# Editing a minibinder against a TAXI family TRAP transporter solute receptor

The target was a TAXI family TRAP transporter solute receptor from Alcaligenaceae.

Target sequence: MNRITKSLLIGLVTIISACSDEKSSTKQKASTESTAQSSGTPTDAQNKLQTKFVTIATGGASGPTNIYATTLANEYARVYGVNSKTQTTGASIENLNLFKLKKVEMAFLMSDTLIEAVEGKRNFSEPIKSIRQIATLYPNFVHIVVRADSDIKEVSDLRGKRVSVGAQNSATEMNTRAILKFFDISYDDIYEDYLGYAESAEALRAGRVDAAFLTTGIPNSSLMDLNQTMPFRLLALPPEKVEEIVKEETYFQKNTIPAGTYGSSPDVPTIAILNAMIVQESLSEDDVYKLTKTFFESLPKLRASHQSIKDVNVMDAQKGHVAPMHPGAKRYYDEVNARGSAEGGASGGASGGATSYVPGNTPAEVPGSTSSEATRS

Starting binder sequence: MGKWYLVPKDPEQYNYDIDYFLDNLYVPTGVGSWDSKEEGEEFYEKLPEKDKKFIKNYNLIIEEVE

Backbone model:
Amino acid sequence: MNRITKSLLIGLVTIISACSDEKSSTKQKASTESTAQSSGTPTDAQNKLQTKFVTIATGGASGPTNIYATTLANEYARVYGVNSKTQTTGASIENLNLFKLKKVEMAFLMSDTLIEAVEGKRNFSEPIKSIRQIATLYPNFVHIVVRADSDIKEVSDLRGKRVSVGAQNSATEMNTRAILKFFDISYDDIYEDYLGYAESAEALRAGRVDAAFLTTGIPNSSLMDLNQTMPFRLLALPPEKVEEIVKEETYFQKNTIPAGTYGSSPDVPTIAILNAMIVQESLSEDDVYKLTKTFFESLPKLRASHQSIKDVNVMDAQKGHVAPMHPGAKRYYDEVNARGSAEGGASGGASGGATSYVPGNTPAEVPGSTSSEATRS
Amino acid sequence: MGKWYLVPKDPEQYNYDIDYFLDNLYVPTGVGSWDSKEEGEEFYEKLPEKDKKFIKNYNLIIEEVE
């Protein structure tokens, strides 16, 4: 593998392609602004942004953000009359190159890449100080899969076993390696194999491996397929290990794979890595307040365009940030939290958020709503 | 015409492993897209076998994206 870490500067090639897309969006602004005025608004001056552009870097070309970010850009243009469009890239780090060069105002990326960029670690020669976070989005859960009849009951039982650790150089493999360290397990303690999601499911079915790690959204299609032919179960992470892991590796967040995700399975305590939404520090507090508000108000339209954002909600999105929150987003969240307290005296559990990713917004332990002990006076 | 990208054949199969792989591919090369399919195929042929195995196993293809 060629380790040309300075080739992040070669991202200028990708910036040239981004500029082409920006020019095509200029024509869309006028028609959206006309539609907004036809809604009977007396003046749109208070609805205008100070920024002239809201360009959104969407991550990998076929990633879920490409789909719903277009809807979001259209909503920003409709509501504020701003020139808003998406910018397709080949990789999430390419989004950060565009962001560092001020070519985009907003971007999506995974929290592990985000914390590396904020701290100037691994692939980043220095911190990117212009990053501000406005939300966390959908989680990617750590799954540890064994056959239902397996003797393996906990992670420490993996010693001496045949274990798929994830595809070589995958996020799953990096997570597996990091997690096993907290149990004092290295690859010398197991018979490791480097299999992707579908290969891992097949290897479990065929009895070629005893366990498999998958870091993925839910439900995973390979595990759904496996569930049709071979009973399996997911190992839980012990609560003490979860606390240890999330304290040291802050891009991991405590989470739970919900009961019923893979048939009649129980809740599975685990950890997850969340997608994140960032903006330029240089955007004004008023602009980011408006962009954050409109994002959450647009969620019904975004959910209609892609399932991955289905359970994103304002209460959970303010938690688990790994970069500094923009003051505009903080202002919006403070407003929402205060309104929920004032309106819901008897409905104290009405927050939509939970510490676990649960479709349908069931009343789970929600740190924001269940820990609103500040209202006990 | 658009640019050519490495993407899953089925867009619904885009996942965290793919996102992480594309980042790791991008960092040492600076390459996230191509102006032609041939350029992408030439890039693929020069990859280490572990990267080719990932691409095959996750069913990634070189596709034009508008």
């Amino acid at each position: 593998m060629n380790r040309i870490t300075k080739s992040l500067l070669i991202g200028l090639v990708t910036i040239i392609s981004a500029c082409s897309d920006e020019k095509s969006s200029t024509k869309q602004k006028a028609s959206t602004e006309s539609t907004a005025q036809s809604s009977g608004t007396p003046t749109d001056a208070q609805n205008k942004l100070q920024t002239k552009f809201v360009t959104i870097a969407t991550g990998g070309a076929s990633g879920p953000t490409n789909i719903y970010a277009t809807t979001l850009a259209n909503e920003y243009a409709r509501v504020y009359g701003v020139n808003s469009k998406t910018q397709t890239t080949g990789a999430s780090i390419e989004n950060l190159n565009l962001f560092k060069l001020k070519k985009v105002e907003m971007a999506f990326l995974m929290s592990d890449t985000l914390i590396e960029a904020v701290e100037g670690k691994r692939n980043f020669s220095e911190p990117i100080k212009s990053i501000r976070q406005i939300a966390t989005l959908y989680p990617n859960f750590v799954h540890i899969v064994v056959r239902a009849d397996s003797d393996i009951k906990e992670v420490s039982d993996l010693r001496g076993k045949r274990v798929s650790v994830g595809a070589q150089n995958s996020a799953t493999e990096m997570n597996t390696r990091a997690i096993l360290k907290f149990f004092d397990i290295s690859y010398d303690d197991i018979y490791e194999d480097y299999l992707g999601y579908a290969e891992s499911a097949e290897a479990l079915r065929a009895g070629r491996v005893d366990a498999a790690f998958l870091t993925t959204g839910i439900p995973n299609s390979s595990l759904m397929d496996l569930n049709q032919t071979m009973p399996f179960r997911l190992l839980a992470l012990p609560p003490e290990k979860v606390e240890e892991i999330v304290k040291e590796e802050t891009y991991f967040q405590k989470n739970t794979i919900p009961a019923g995700t893979y048939g009649s399975s129980p809740d599975v305590p685990t950890i997850a890595i969340l997608n994140a939404m960032i903006v330029q520090e240089s955007l004004s507090e008023d602009d980011v307040y408006k962009l954050t508000k409109t994002f959450f108000e647009s969620l019904p339209k975004l959910r209609a365009s892609h399932q991955s954002i289905k359970d994103v909600n304002v209460m959970d999105a303010q938690k688990g940030h790994v970069a500094p929150m923009h003051p505009g987003a903080k202002r919006y969240y403070d407003e929402v939290n205060a309104r929920g307290s004032a309106e819901g005296g008897a409905s104290g559990g009405a927050s939509g958020g939970a510490t676990s990713y649960v479709p349908g917004n069931t009343p789970a332990e929600v740190p924001g709503s269940t820990s609103s002990e500040a209202t006990r006076s | 015409m658009g640019k050519w990208y490495l993407v899953p054949k089925d867009p619904e199969q885009y996942n965290y492993d793919i996102d992480y792989f594309l980042d790791n591919l991008y960092v040492p090369t600076g390459v996230g897209s191509w102006d032609s399919k041939e350029e992408g195929e030439e890039f693929y042929e020069k990859l280490p076998e572990k990267d080719k195995k990932f691409i095959k196993n996750y069913n990634l293809i070189i596709e034009e994206v508008e």

All structures and binding outcomes here were computed, not measured.

## Y20L/T29E

The binder's Tyr20, in its first helix, lay against target Asn169, Ser170, Ala171 and Met174, while Thr29 had no steady contact. Judged against the starting design, the variant's predicted hold was far looser, and it was dropped. No reliable bound arrangement emerged. Leucine may have been too short and nonpolar to replace tyrosine, though the added charge at position 29 could also have been responsible.

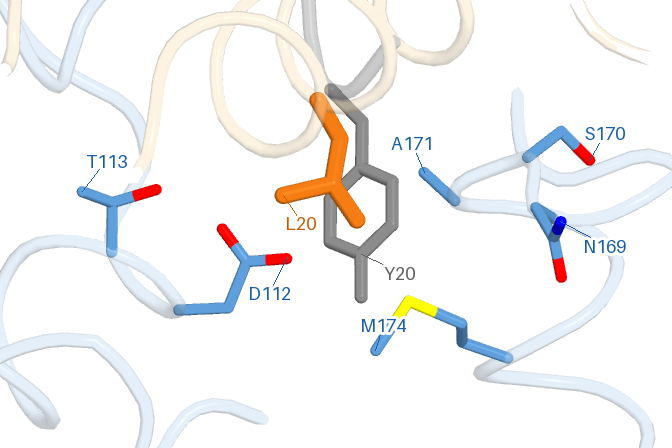
Y20L beside target Asn169, Ser170, Ala171 and Met174, with the old side chain gray, the new one orange and target residues blue. The close-ups each come from a single predicted structure, whose polar contacts are dashed; the description keeps to bonds found in a majority of the models.

## D23V/Y26R

In the same helix, Asp23 hydrogen-bonded to the backbone of target Ser92 and Ile93, and Tyr26 touched Ala91, Ile93 and Glu94. This variant was probably a weaker binder than the starting design and was set aside. Both new residues touched only Ile93, and the binder shifted. Valine's side chain cannot hydrogen-bond, a plausible cost, although the edits were not separated.

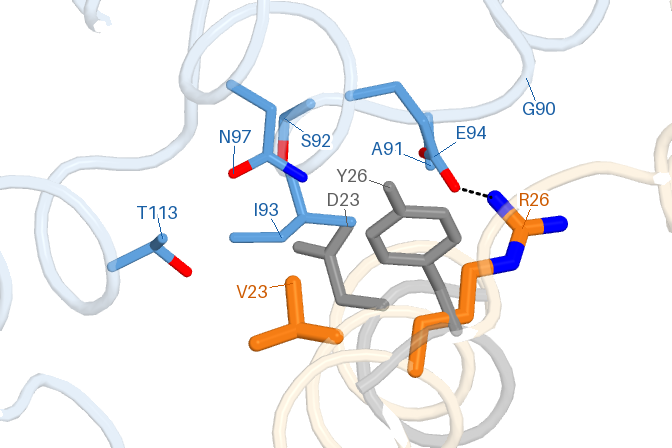
D23V and Y26R near target Ala91, Ser92, Ile93 and Glu94.

## Y16G/G32H

The binder's Tyr16 sat among target Met110, Asp112, Asn140, Ala171, Thr215 and Ile273, hydrogen-bonding to Asp112. Gly32, in a loop, grazed target Gly90 and Glu94. The edited complex was predicted to form far less readily, so neither edit was kept. The binder found no convincing placement. Glycine probably left the tyrosine's pocket empty and may have loosened the first helix.

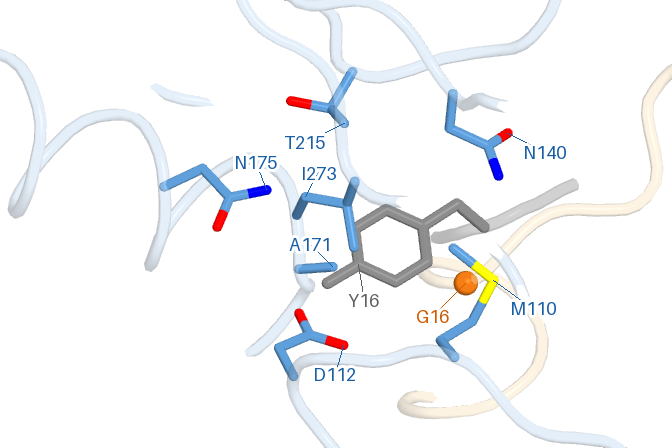
Y16G amid target Met110, Asp112, Asn140, Ala171, Thr215 and Ile273.

## Y5F/V65H

Tyr5, on the binder's first strand, rested against target Ala61, Thr88, Thr89 and Gly90, and Val65, on the second, touched Ala61. Predicted binding held about steady, and the starting design stayed. Phe5 and His65 kept the same partners, suggesting that the ring at position 5 mattered more than its hydroxyl.

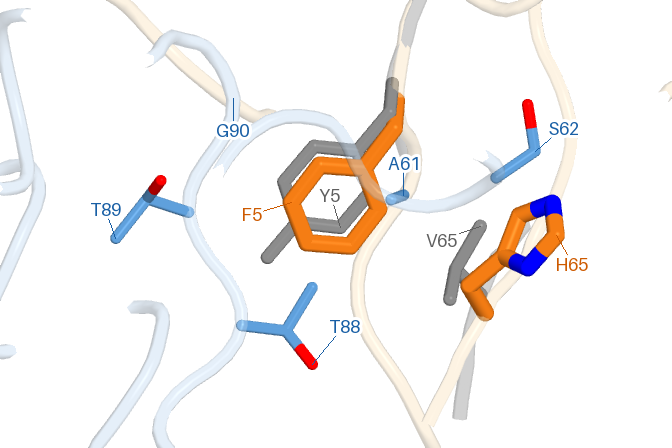
Y5F and V65H beside target Ala61, Thr88, Thr89 and Gly90.

## P48I

Pro48 lay in a binder loop with no lasting target contact. Isoleucine there greatly reduced predicted binding and was discarded. The complex could not be modelled confidently, which the contacts did not explain. Proline's rigid backbone may have helped shape the binder.

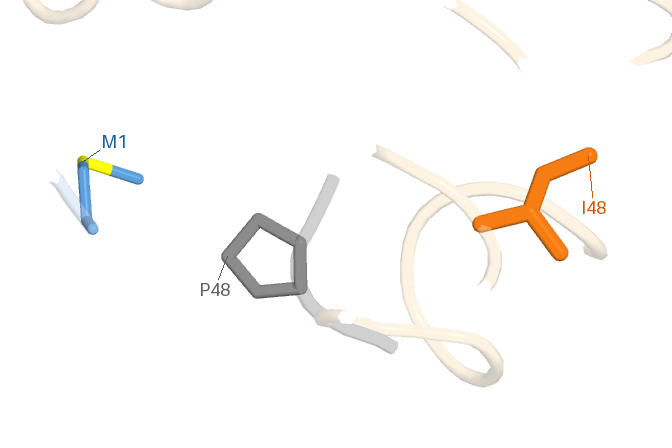
P48I laid onto the earlier design's pose, with target Met1 drawn.

## Y5N/Y26L

These edits replaced binder Tyr5, beside target Ala61 and Thr88 through Gly90, and Tyr26, beside Ala91, Ile93 and Glu94. The variant's modelled grip was looser than the starting design's, and it went no further. In the shifted complex, Asn5 reached only Gly90 and Leu26 just brushed Ile93. Since phenylalanine had preserved the contacts at position 5, losing that ring was a plausible part of the cost.

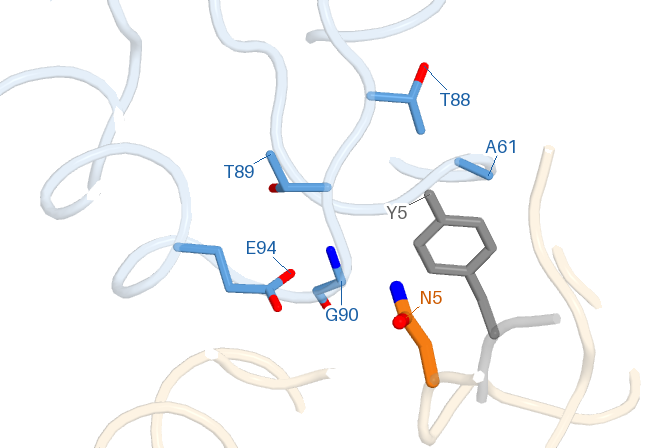
Y5N near target Ala61, Thr88, Thr89 and Gly90.

## Y20R/Y26E

Charged residues replaced binder Tyr20, which lay along target Asn169 through Ala171 and Met174, and Tyr26, which met Ala91, Ile93 and Glu94. This variant was probably as good a binder as the starting design, which was retained. The binder moved, and Arg20 formed salt bridges with target Asp112 and Glu116 and a hydrogen bond to Thr113. However, Arg20 approached target Arg122, and Glu26 approached Glu94. Repulsion between like charges may have offset the new attractions.

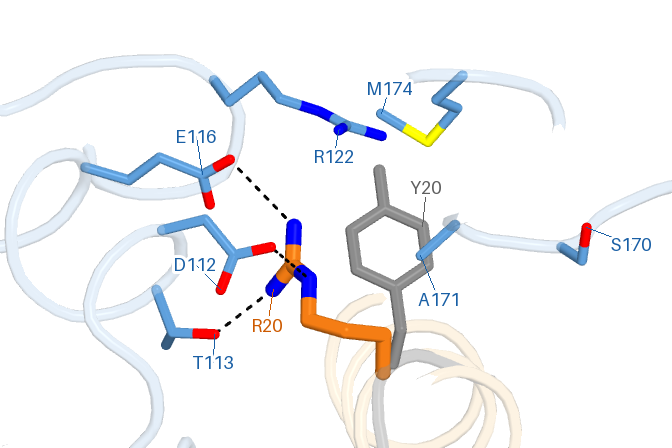
Y20R among target Asp112, Thr113, Glu116 and Arg122.

## V7L/V27L

The binder's Val7, on the first strand, touched target Ser62, and Val27, in the first helix, touched Ile93 and Asn123. With both lengthened to leucine, the complex was expected to form less readily, and the valines stayed. Leu27 kept the same partners, but Leu7 only skimmed Gly60, Ser62 and Gly90. The extra bulk may have nudged the binder into a poorer fit.

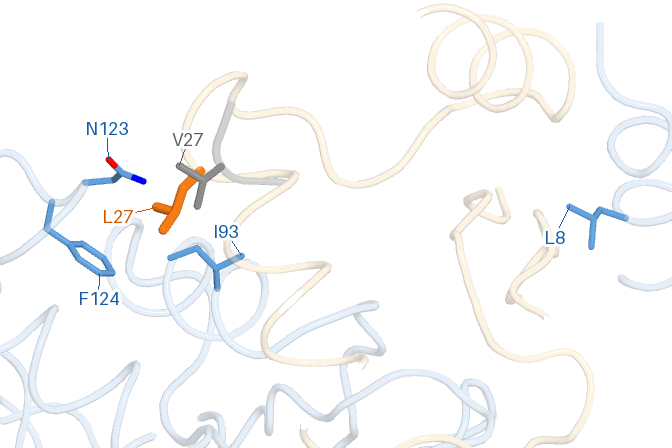
V27L beside target Ile93, Asn123 and Phe124.

## Y14Q

Tyr14, in the loop before the binder's first helix, covered target Gly60, Ser62, Gly63 and Pro64. Predicted binding deteriorated sharply with glutamine, and the edit was rejected. No dependable complex was obtained. A flat ring probably suited this exposed stretch of backbone better than a flexible amide did.

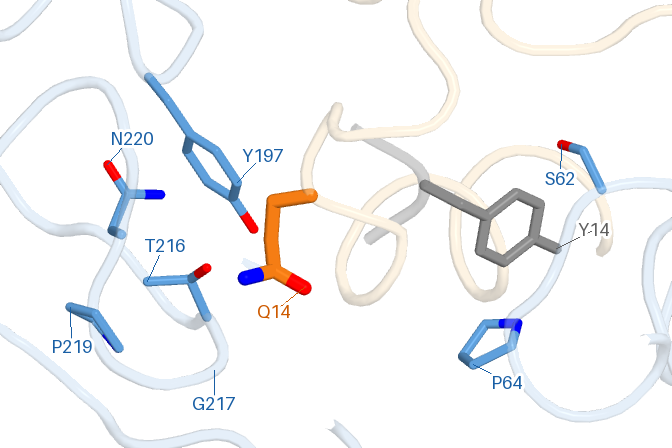
Y14Q laid onto the earlier design's pose, near target Ser62, Pro64 and Tyr197.

## N24S

Asn24, in the binder's first helix, made only glancing contact with target Asn123 and Asn169. Serine improved predicted binding, and this variant became the best design so far. Ser24 had no steady target contact, so no new bond explained the gain. The binder shifted, and the smaller side chain may have let it settle more comfortably.

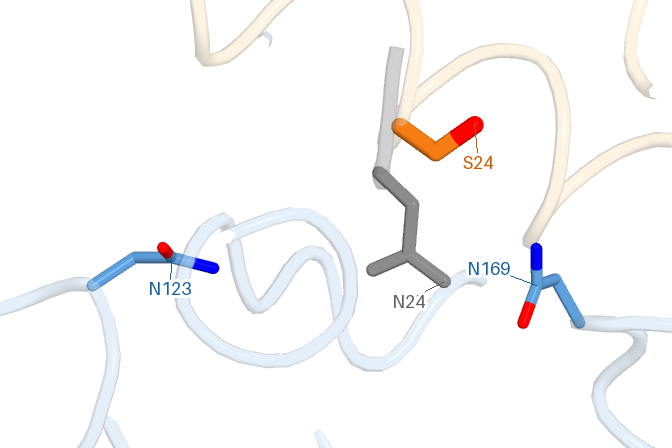
N24S near target Asn123 and Asn169.

## D23N/W34F

The binder's Asp23 now touched target Ala91, Ser92 and Ile93, still hydrogen-bonding to the backbone of the latter two. Trp34, in a loop, had no persistent contact. Judged against the best design so far, the predicted hold was firmer, and both edits were carried forward with N24S.

Asn23 kept the backbone bonds and added a hydrogen bond to the Ser92 side chain, while binder Leu22 settled against Ala91. A neutral amide, able both to donate and to accept hydrogen bonds, may have suited this spot better than aspartate or valine. Phe34 made no steady contact, but an indirect contribution could not be excluded.

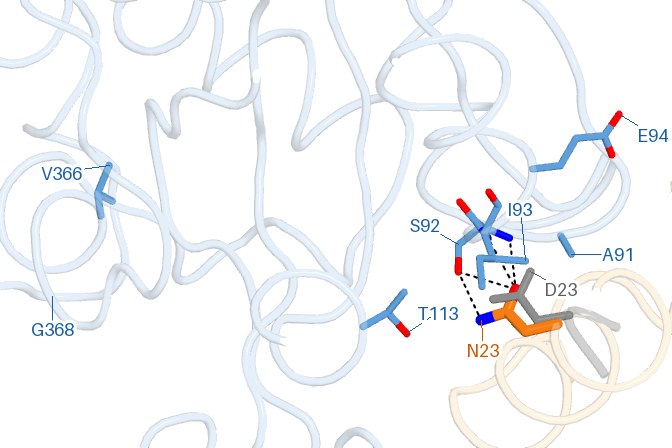
D23N beside target Ala91, Ser92 and Ile93.

## L22R

Leu22, in the binder's first helix, leaned on target Ala91. The arginine variant was probably a much weaker binder than the best design so far and was abandoned. Arg22 touched Gly90 and Ala91 and hydrogen-bonded to the Gly90 backbone. Yet the binder shifted, losing hydrogen bonds from its Gln13, Asn23 and Tyr26 to target Ser221, Ser92 and Asn97, respectively. The longer side chain seemed to gain its bond at its neighbours' expense.

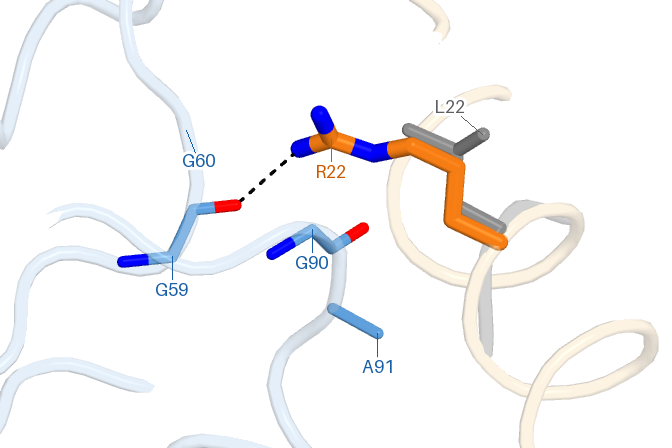
L22R next to target Gly90 and Ala91.

## G32H/F54W

The binder's Gly32 lightly touched target Gly90 and Glu94, and Phe54, in the third helix, contacted Ala167. With both edits, the complex was predicted to form more readily, and the variant became the best design so far.

His32 lay against Glu94, and Trp54 spread across Ala167, Gln168, Tyr194 and Leu195. As the binder moved, its Glu12 gained a hydrogen bond to target His306. The larger indole probably covered surface beyond phenylalanine's reach, though neither edit was tested alone. Histidine's presence here also pointed to Y16G as the likelier cause of the earlier Y16G/G32H loss.

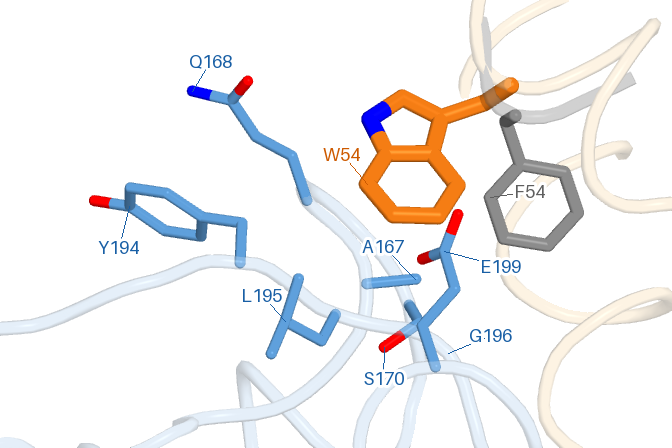
F54W beside target Ala167, Gln168, Tyr194 and Leu195.

## P11E/N15H

In the loop before the binder's first helix, Pro11 touched target Ser62 and Asn15 grazed Tyr197. Predicted binding fell steeply against the best design so far, and both edits were dropped. Glu11 still met Ser62 and His15 rested on Tyr197, but hydrogen bonds from binder Glu12 to His306 and from Tyr20 to Arg122 disappeared. Removing proline may have relaxed the loop, though histidine could also have displaced it.

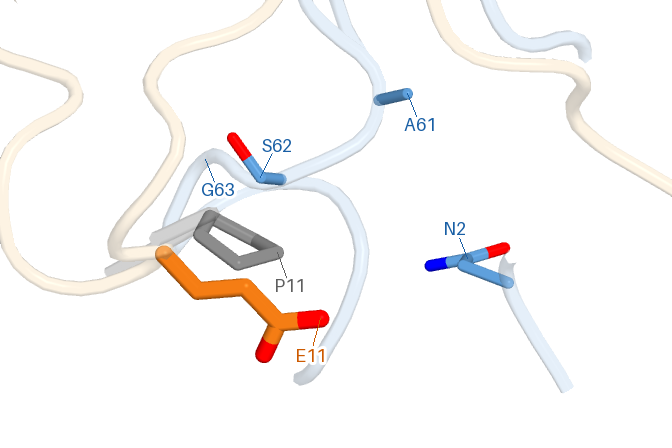
P11E near target Ala61, Ser62 and Gly63.

## D17E/L22M

The binder's Asp17 touched target Ser170, Thr172 and Tyr197, hydrogen-bonding to the backbone of Ala171 and Thr172 and to the Thr172 side chain. Leu22 contacted Ala91. These edits greatly reduced predicted binding and were not kept.

Glu17 retained those bonds and added another to Ser170, and Met22 still touched Ala91. However, binder Tyr20 lost its bond to Arg122, and Tyr26 slid from Gly90 and Ala91 toward Glu94 and Asn97. Either longer side chain may have pushed the helix out of place, although the contacts hardly explained so large a drop.

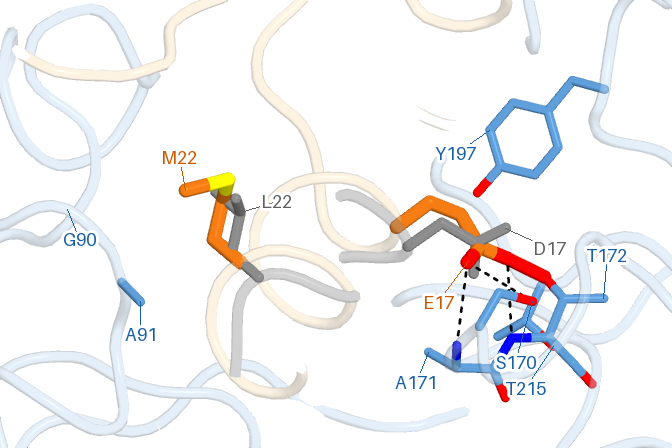
D17E and L22M near target Ala91, Ser170, Ala171, Thr172 and Tyr197.

## Y16N

The binder's Tyr16 still filled the pocket lined by target Met110, Asp112, Asn140, Ala171, Thr215 and Ile273. With asparagine, the modelled hold was looser than that of the best design so far, so tyrosine stayed. Asn16 kept the hydrogen bond to Asp112 and touched Met110 and Ala171, but no longer reached Asn140, Thr215 or Ile273. Together with the glycine variant, this suggested that filling the pocket mattered beyond the hydrogen bond.

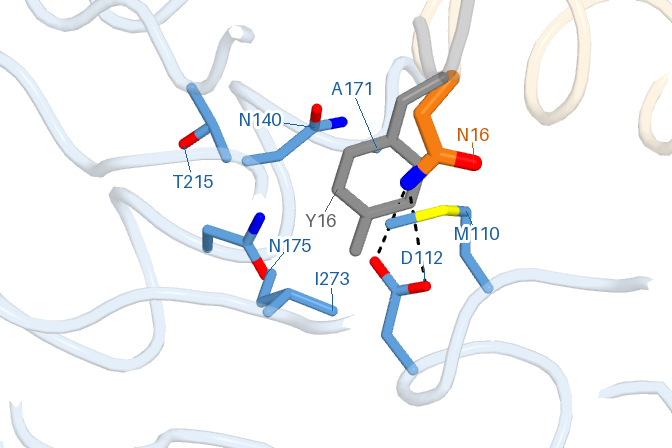
Y16N amid target Met110, Asp112, Asn140, Ala171, Thr215 and Ile273.

## The final design

The best design overall carried D23N/N24S/G32H/W34F/F54W. It was predicted to bind far better than the starting design, with a confidently modelled interface.

Final binder sequence: MGKWYLVPKDPEQYNYDIDYFLNSLYVPTGVHSFDSKEEGEEFYEKLPEKDKKWIKNYNLIIEEVE

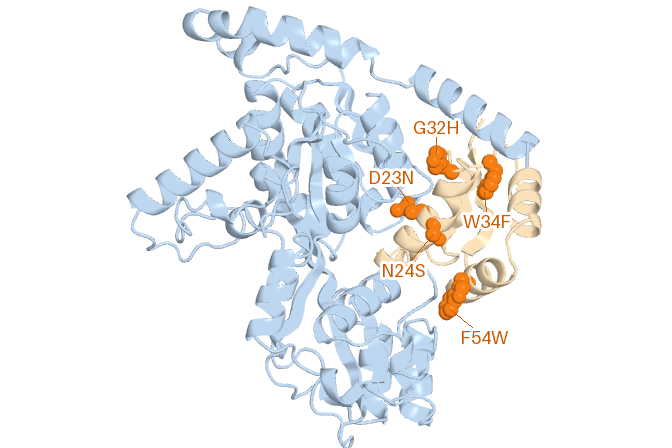
The whole final complex, with the target pale blue, the binder pale orange and side chains that differ from the start as orange spheres.

## What this target wants from a binder

The predictions favored an interface built on the binder's first helix. Tyr16 filled the pocket around target Met110 and Asp112, and the short Asp17 bonded to Ala171 and Thr172. Tyr20 covered Ser170, Ala171 and Met174, although arginine was tolerated there alongside Y26E. Along target Ala91 through Ile93, the favored set was leucine at 22, a hydrogen-bonding amide at 23, tyrosine at 26 and valine at 27, with a small serine nearby at 24.

Around that helix, the predictions favored aromatic rings: position 5 against target Thr88 through Gly90, Tyr14 by Gly60, and, as a pair, His32 at Glu94 and Trp54 near Ala167 and Tyr194. They argued against replacing the rings at 14 and 16 with smaller residues or removing Pro48. Paired edits also cautioned against losing the ring at 5 or Pro11, and against lengthening residues 7, 17 and 27. Longer side chains at 22 fared poorly even with an added hydrogen bond, suggesting that a new contact was worth little if it unseated the existing ones.